Side-chain changes in a minibinder against an ArsR-type protein

A tryptophan projects from a helix of the target, an HTH arsR-type domain-containing protein from Pseudomonadota, into a site that mixes nonpolar patches with charged side chains. A minibinder of 73 residues meets this site with two helices. All structures and outcomes here are computer predictions, reflecting how a model judges the interface, and none is measured.

Target sequence: MAKYDSKLDLLFSALSDPTRREILTRLSFGAASITELAEQHDMALPSFLKHLNKLEQAGLIHSEKNGRIRTCALAPDAFTPMQNWLSEQRAIWEQRLNQFDRYALELKRKRENETGSKN

Starting binder: SSLEEEKERLERQIEETLEAIREVREKVHRIEESGDESMRARVKLFLYQFELYRLEQTLAGLFAALREVERRS

The predicted pose of the binder on its target:
Amino acid sequence: MAKYDSKLDLLFSALSDPTRREILTRLSFGAASITELAEQHDMALPSFLKHLNKLEQAGLIHSEKNGRIRTCALAPDAFTPMQNWLSEQRAIWEQRLNQFDRYALELKRKRENETGSKN
Amino acid sequence: SSLEEEKERLERQIEETLEAIREVREKVHRIEESGDESMRARVKLFLYQFELYRLEQTLAGLFAALREVERRS
């Protein structure tokens, strides 16, 4: 079954914020409590919880409450469908990016020649 | 003219975007070549691939904008 736009849109929305990407990076080193994560990001707890909820709704993290402590961890295999899709997109762009690198060098050279002229 | 200024701005943005793409592509290649399968490497690779896709979409939009400016001039 092919990936649907609505599921991919949810994942892109969850990943569009740098704070949420930092949370995923931190959780790649191991699970953490919500309190620990919030302190590391210098953010009020209600605002921080919105980030965690968005990540959990996208299926990127799981949380578990044990007594008063709520712990977050990465969801195993959560990345696989999106990573497969991203790899396909990257393959499409690979040849074109080499050509664009040469184009960027030519633009830089043209600009330097125009600004480096004296009289 | 305002069209020539817009063209030059778009060309600078394209150049900057391509440089950013080159840098992220290098980071992706380094992780892939390392053979590291740890969760840290997997998440890092995933996030760089996401960033690369975003940059590629930005580049496509910039080229589309440049073509529109050239059509009007």

Each mutant is compared with the parent, the best design so far, and replaces it only by ranking higher. Changed residues always belong to the binder.

(1) With Met39His and Tyr53Ile, predicted affinity falls steeply. In the parent's second helix, Met39 lies against the target's Ser28 and Leu74, and Tyr53 against its Phe12, Trp85, Leu86 and Gln89. The mutant cannot be placed reliably, so its contacts are unknown. Losing the broad aromatic ring may be costly, but either change could be responsible.

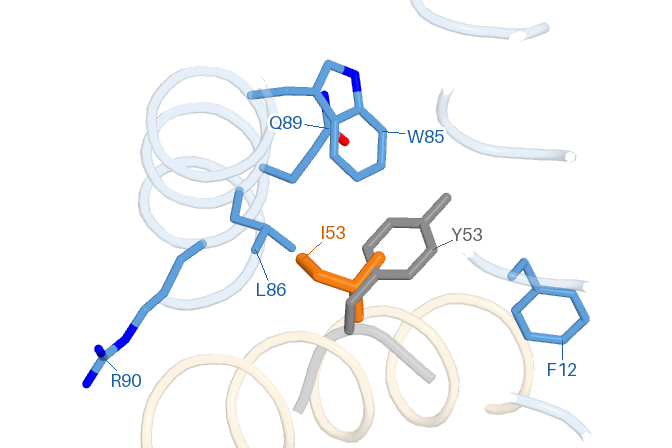
Tyr53Ile near the target's Phe12, Trp85, Leu86 and Gln89, with the old side chain gray, the new one orange and target residues blue. Throughout, dashed lines are the polar contacts of just the one model drawn; the description keeps to bonds found in a majority of the models.

(2) His29Tyr, in the first helix, leaves computed binding essentially unchanged. A hydrogen bond to the target's Arg90 gives way to one with its Glu94, apparently an even exchange.

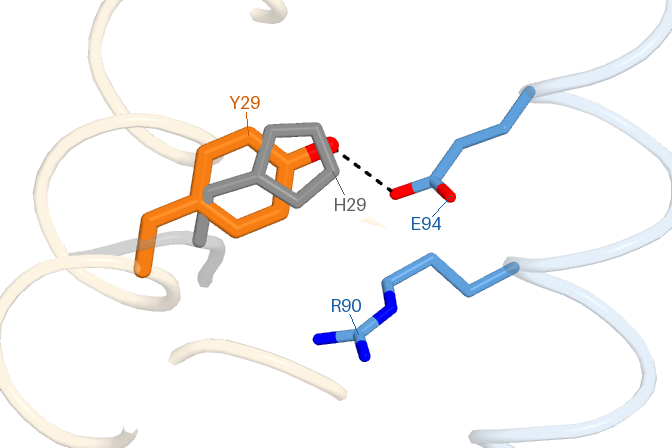
His29Tyr beside the target's Arg90 and Glu94.

(3) The mutant carrying Glu32Arg and Met39Leu ranks lower. Leucine keeps methionine's contacts with the target's Ser28 and Leu74, whereas Arg32, in the first helix, forfeits the salt bridge to the target's Arg90 and finds no lasting partner. The charge reversal is the likelier cause, though it is not tested alone.

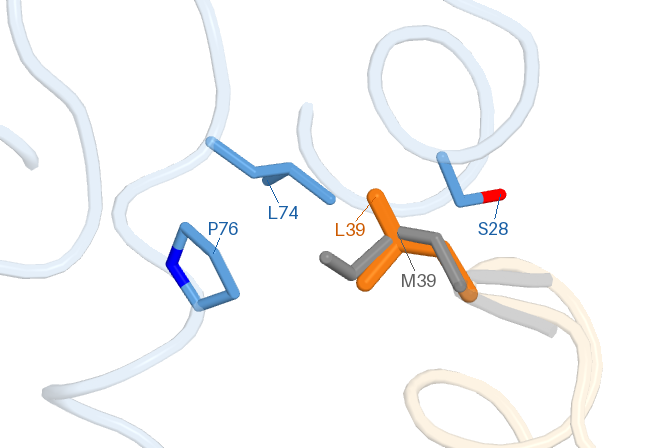
Met39Leu with the target's Ser28, Leu74 and Pro76.

(4) Ile21Leu with Phe46Met makes little difference to predicted affinity. Leu21 settles against the target's Leu97, which isoleucine only grazes. Met46, in the second helix, retains the target's Phe79, Met82 and Leu86 but loses its Leu15 and Gln83. This patch seems not to require an aromatic ring.

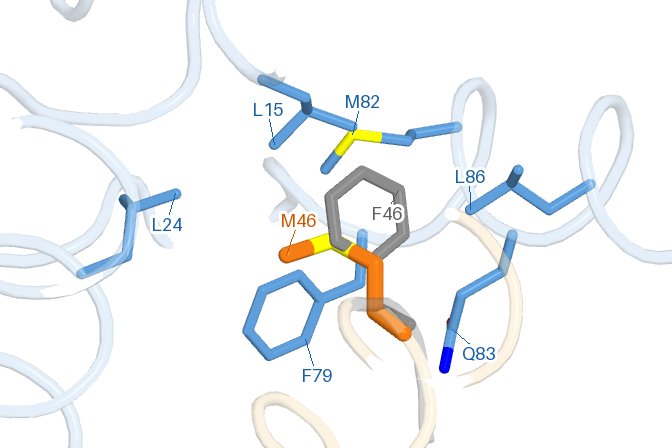
Phe46Met among the target's Leu15, Phe79, Met82, Gln83 and Leu86.

(5) After Glu15Gln, the modelled interface is neither better nor worse. This first-helix position gives up its salt bridge to the target's Arg111 and rests against its Leu107 and Lys108. A new bridge from the binder's Glu11 to the target's Lys110 may compensate.

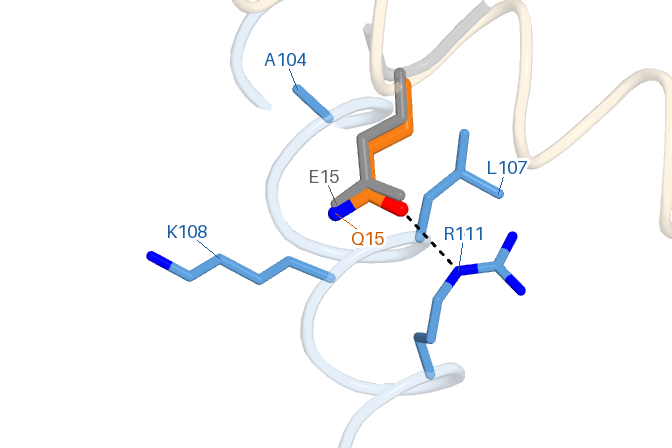
Glu15Gln near the target's Leu107, Lys108 and Arg111.

(6) Phe63Met ranks level with the parent. Phenylalanine, late in the second helix, touches the target's Phe100 and Tyr103, while methionine keeps only Tyr103. Partial nonpolar cover appears sufficient here.

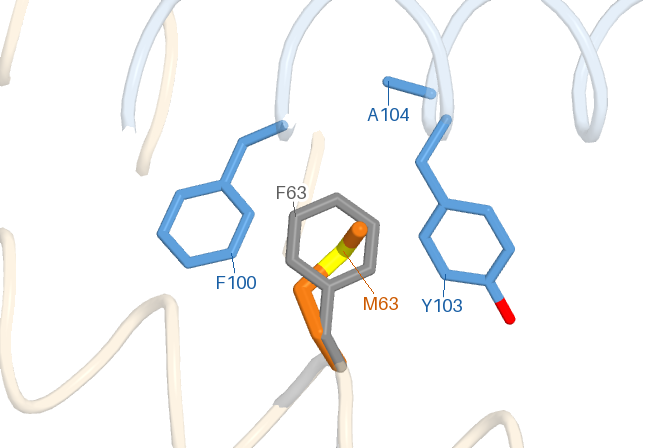
Phe63Met by the target's Phe100 and Tyr103, with the old binder overlaid on the new pose.

(7) Computed binding holds steady with Glu15Ala. Alanine loses the bridge to the target's Arg111 and makes no persistent contact in its place, suggesting that this ion pair contributes little.

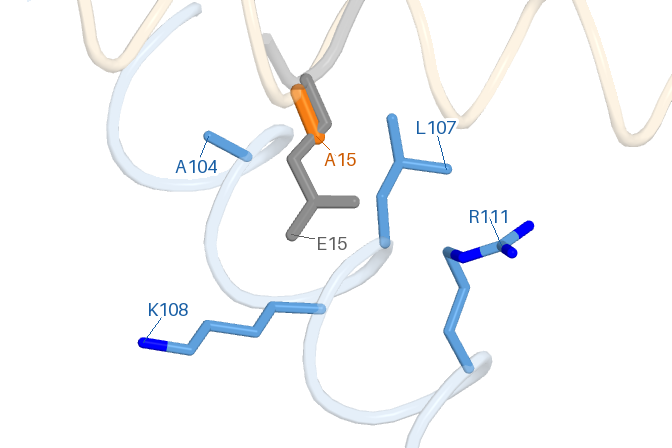
Glu15Ala facing the target's Ala104, Leu107, Lys108 and Arg111.

(8) Combining Glu15Gln with Tyr53Gln makes the design less likely to bind, by the model. Gln15 has no stable partner here, but that change is neutral alone, which points to position 53. Gln53 still reaches the target's Phe12, Trp85 and Leu86 but loses Gln89, and the binder's Gln49 loses its hydrogen bonds. A polar amide probably covers this largely nonpolar patch less well than a ring.

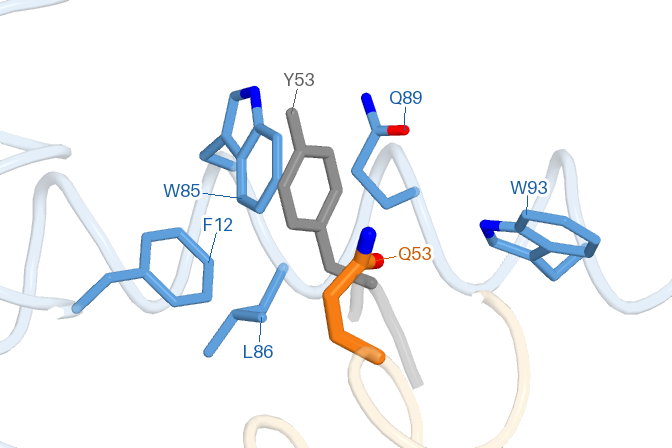
Tyr53Gln against the target's Phe12, Trp85, Leu86 and Gln89.

(9) Ala60Met has no appreciable effect on predicted affinity. Alanine, in the second helix, touches the target's Trp93, and methionine extends to its Phe100 as well. Contacts lost elsewhere, including the hydrogen bond from the binder's His29 to the target's Arg90, may offset the gain.

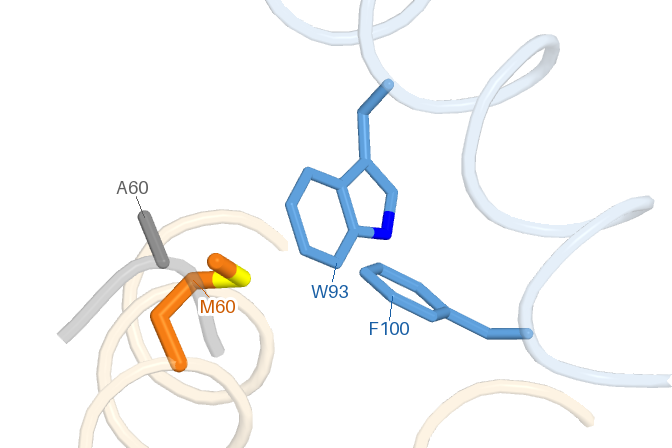
Ala60Met beside the target's Trp93 and Phe100.

(10) With Glu15Leu and Phe46Leu, the modelled interface improves, and this mutant becomes the parent. The binder's Leu15 exchanges the Arg111 salt bridge for contact with the target's Ala104, Leu107 and Lys108. Leu46 stays against the target's Phe79, Met82 and Gln83, although it no longer reaches the target's Leu15 or Leu86. Nearby, the binder's Arg42 gains a hydrogen bond to the backbone of the target's Pro76. The smaller side chain may let the second helix seat better, but this comparison cannot separate the changes.

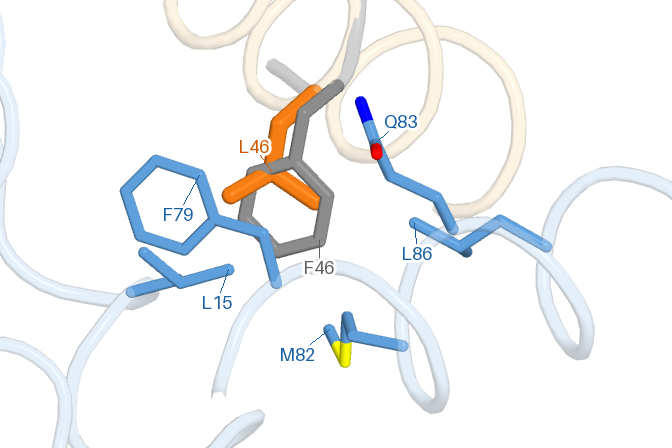
Phe46Leu among the target's Leu15, Phe79, Met82, Gln83 and Leu86.

(11) Glu32Asp together with Phe50Met leaves the ranking much as it is. Aspartate preserves the salt bridge to the target's Arg90. Met50, in the second helix, keeps the target's Phe12, Leu15 and Met82, losing Ser16. Conserving charge at one position and nonpolar bulk at the other seems enough.

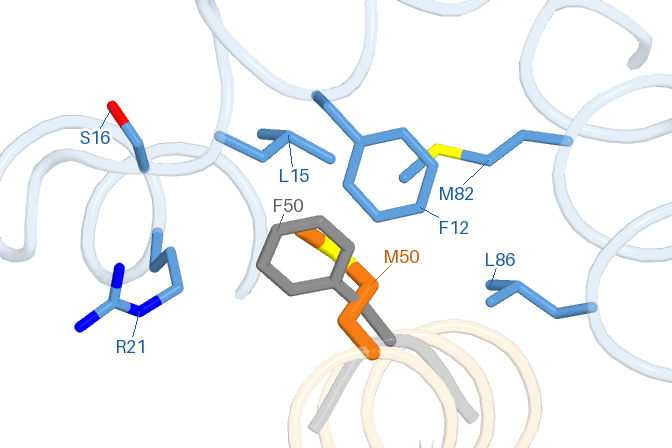
Phe50Met with the target's Phe12, Leu15, Ser16 and Met82.

(12) Predicted affinity rises with Glu56Thr, which is carried into the new parent. Both side chains lie against the target's Trp93 from the second helix, and the binder's Ile21 now meets the target's Leu97. The contacts alone do not explain the gain. A small, uncharged residue plausibly costs less to bury beside an indole ring than a carboxylate does.

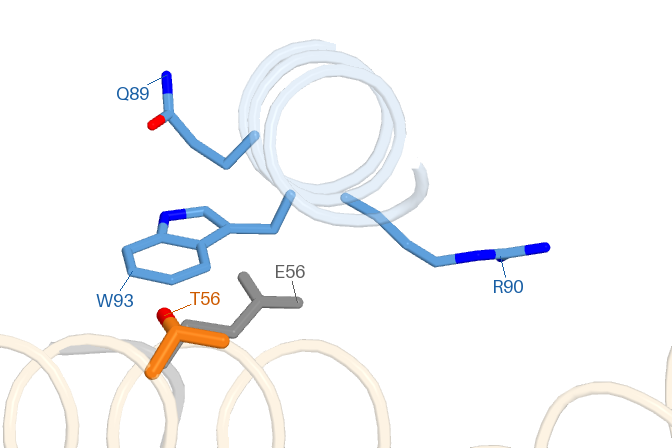
Glu56Thr near the target's Gln89, Arg90 and Trp93.

(13) Leu46Lys sends computed binding sharply down. Leucine contacts the target's Met82 and Gln83, whereas lysine meets its Phe79 and Gln83, and the hydrogen bond from the binder's Arg42 to the target's Pro76 disappears. The likely penalty is a charge stripped of water in a mostly nonpolar patch.

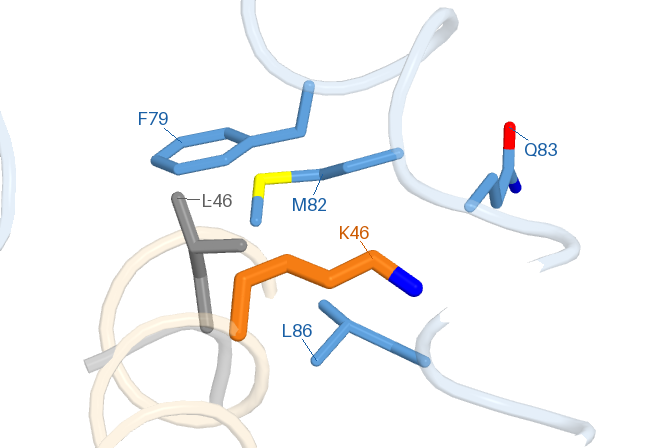
Leu46Lys among the target's Phe79, Met82, Gln83 and Leu86.

(14) The pair Arg25Phe and Leu45His is about as likely to bind as the parent, by the model. Arg25, in the first helix, forms a salt bridge with the target's Glu94 and lies along its Leu97. Phenylalanine loses the bridge but covers both residues and the target's Arg90, so surface contact may substitute for charge. Position 45 only brushes the target's Gln83 in either form.

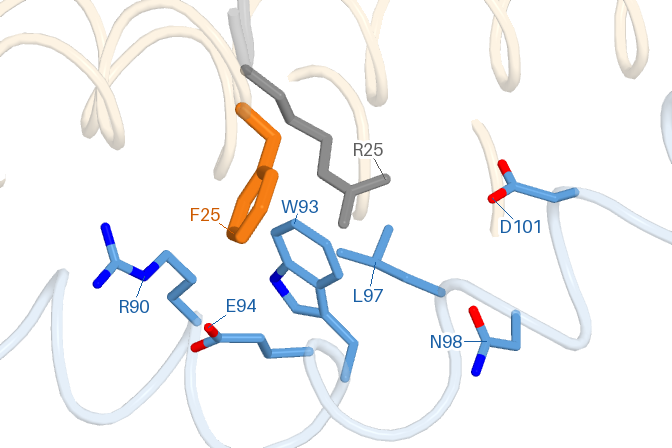
Arg25Phe by the target's Arg90, Glu94 and Leu97.

(15) Tyr53Phe produces no real shift in predicted affinity. The ring keeps its contacts with the target's Phe12, Trp85, Leu86 and Gln89, so the hydroxyl appears dispensable.

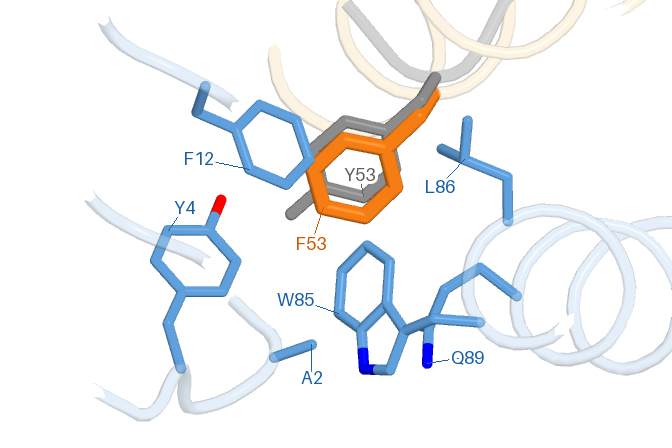
Tyr53Phe against the target's Phe12, Trp85, Leu86 and Gln89.

(16) With Leu15Ser, the modelled interface is comparable to the parent's. Serine abandons leucine's contacts with the target's Ala104, Leu107 and Lys108 at no evident cost. This suggests that the gain in mutant 10 owes more to Leu46.

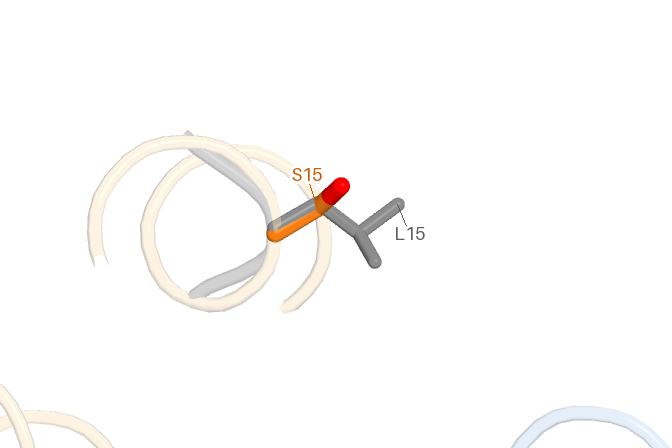
Leu15Ser, with the old binder overlaid on the new pose and no target residue near enough to draw.

(17) The modelled interface deteriorates with Arg25Val. Valine scarcely reaches the target's Glu94, losing both the salt bridge and the contact with its Leu97. Since phenylalanine is tolerated in mutant 14, the shortfall is probably one of reach more than charge.

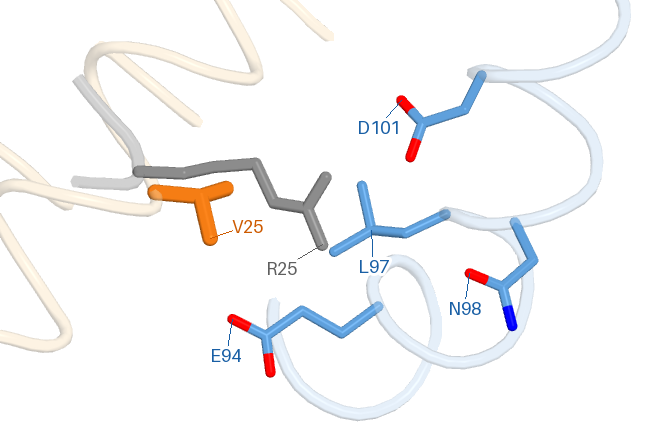
Arg25Val near the target's Glu94 and Leu97.

(18) Arg12Gln with Leu46Asn lowers predicted affinity. Gln12, in the first helix, removes a positive charge close to the target's Arg111, which should if anything help. Asn46 trades the target's Met82 and Gln83 for Phe79 alone, and the bond to the target's Pro76 backbone is again lost. As with lysine, polarity at position 46 is the probable cause.

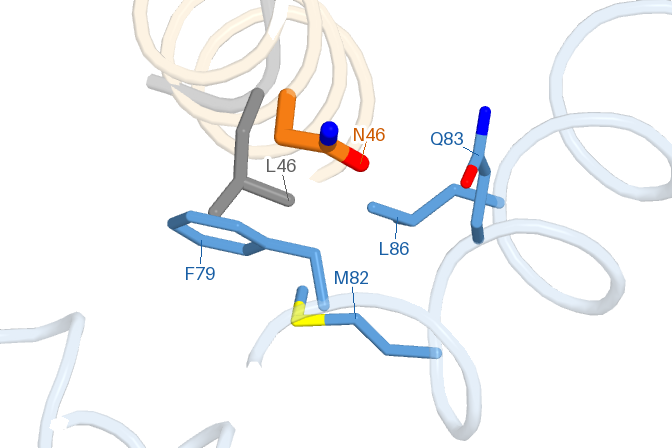
Leu46Asn among the target's Phe79, Met82, Gln83 and Leu86.

(19) Computed binding goes down with Glu32Lys and Leu52Phe. Phe52, in the second helix, keeps leucine's contact with the target's Arg90 and adds its Trp93. Lys32, however, replaces the salt bridge to Arg90 with a meeting of like charges. Repulsion would fit mutant 3 too, although neither reversal is isolated.

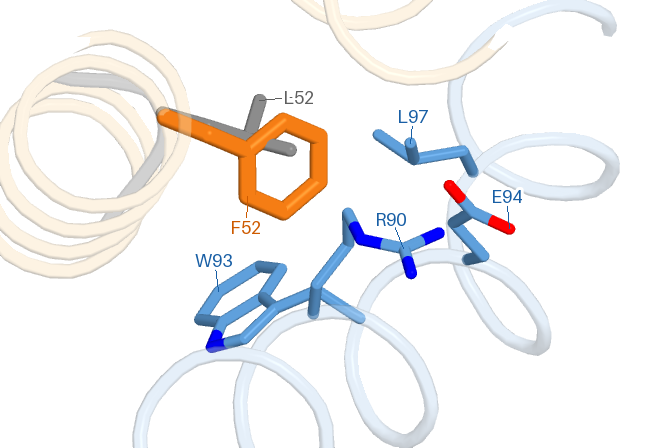
Leu52Phe beside the target's Arg90 and Trp93.

The best design overall is mutant 12, which carries Glu15Leu, Phe46Leu and Glu56Thr. It ranks far above the starting binder, and its interface is predicted with confidence.

Final binder: SSLEEEKERLERQILETLEAIREVREKVHRIEESGDESMRARVKLLLYQFELYRLTQTLAGLFAALREVERRS

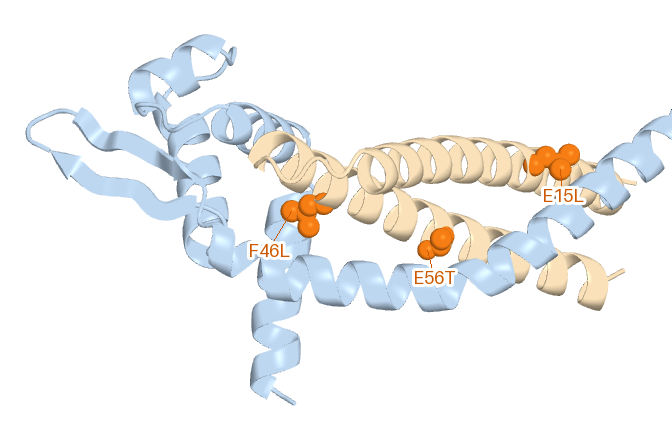
The final complex, with the target pale blue, the binder pale orange and the side chains that differ from the start as orange spheres.

Against this target, the predictions favor a binder whose second helix covers the nonpolar patches. Position 46, by the target's Met82 and Gln83, suits a hydrophobic side chain, with leucine in the best design. Position 53 appears to need an aromatic ring against the target's Phe12, Trp85 and Leu86, while position 50 accepts phenylalanine or methionine. Beside the target's Trp93, threonine is preferred to glutamate at position 56. On the first helix, the model favors a long or large residue at 25, reaching the target's Glu94 and Leu97, and an acid at 32, facing its Arg90. Positions 15, 29, 60 and 63 tolerate the alternatives tried. The predictions argue against charged or polar residues at 46, a short side chain at 25 and, less directly because those changes come in pairs, loss of the ring at 53 or a positive charge at 32.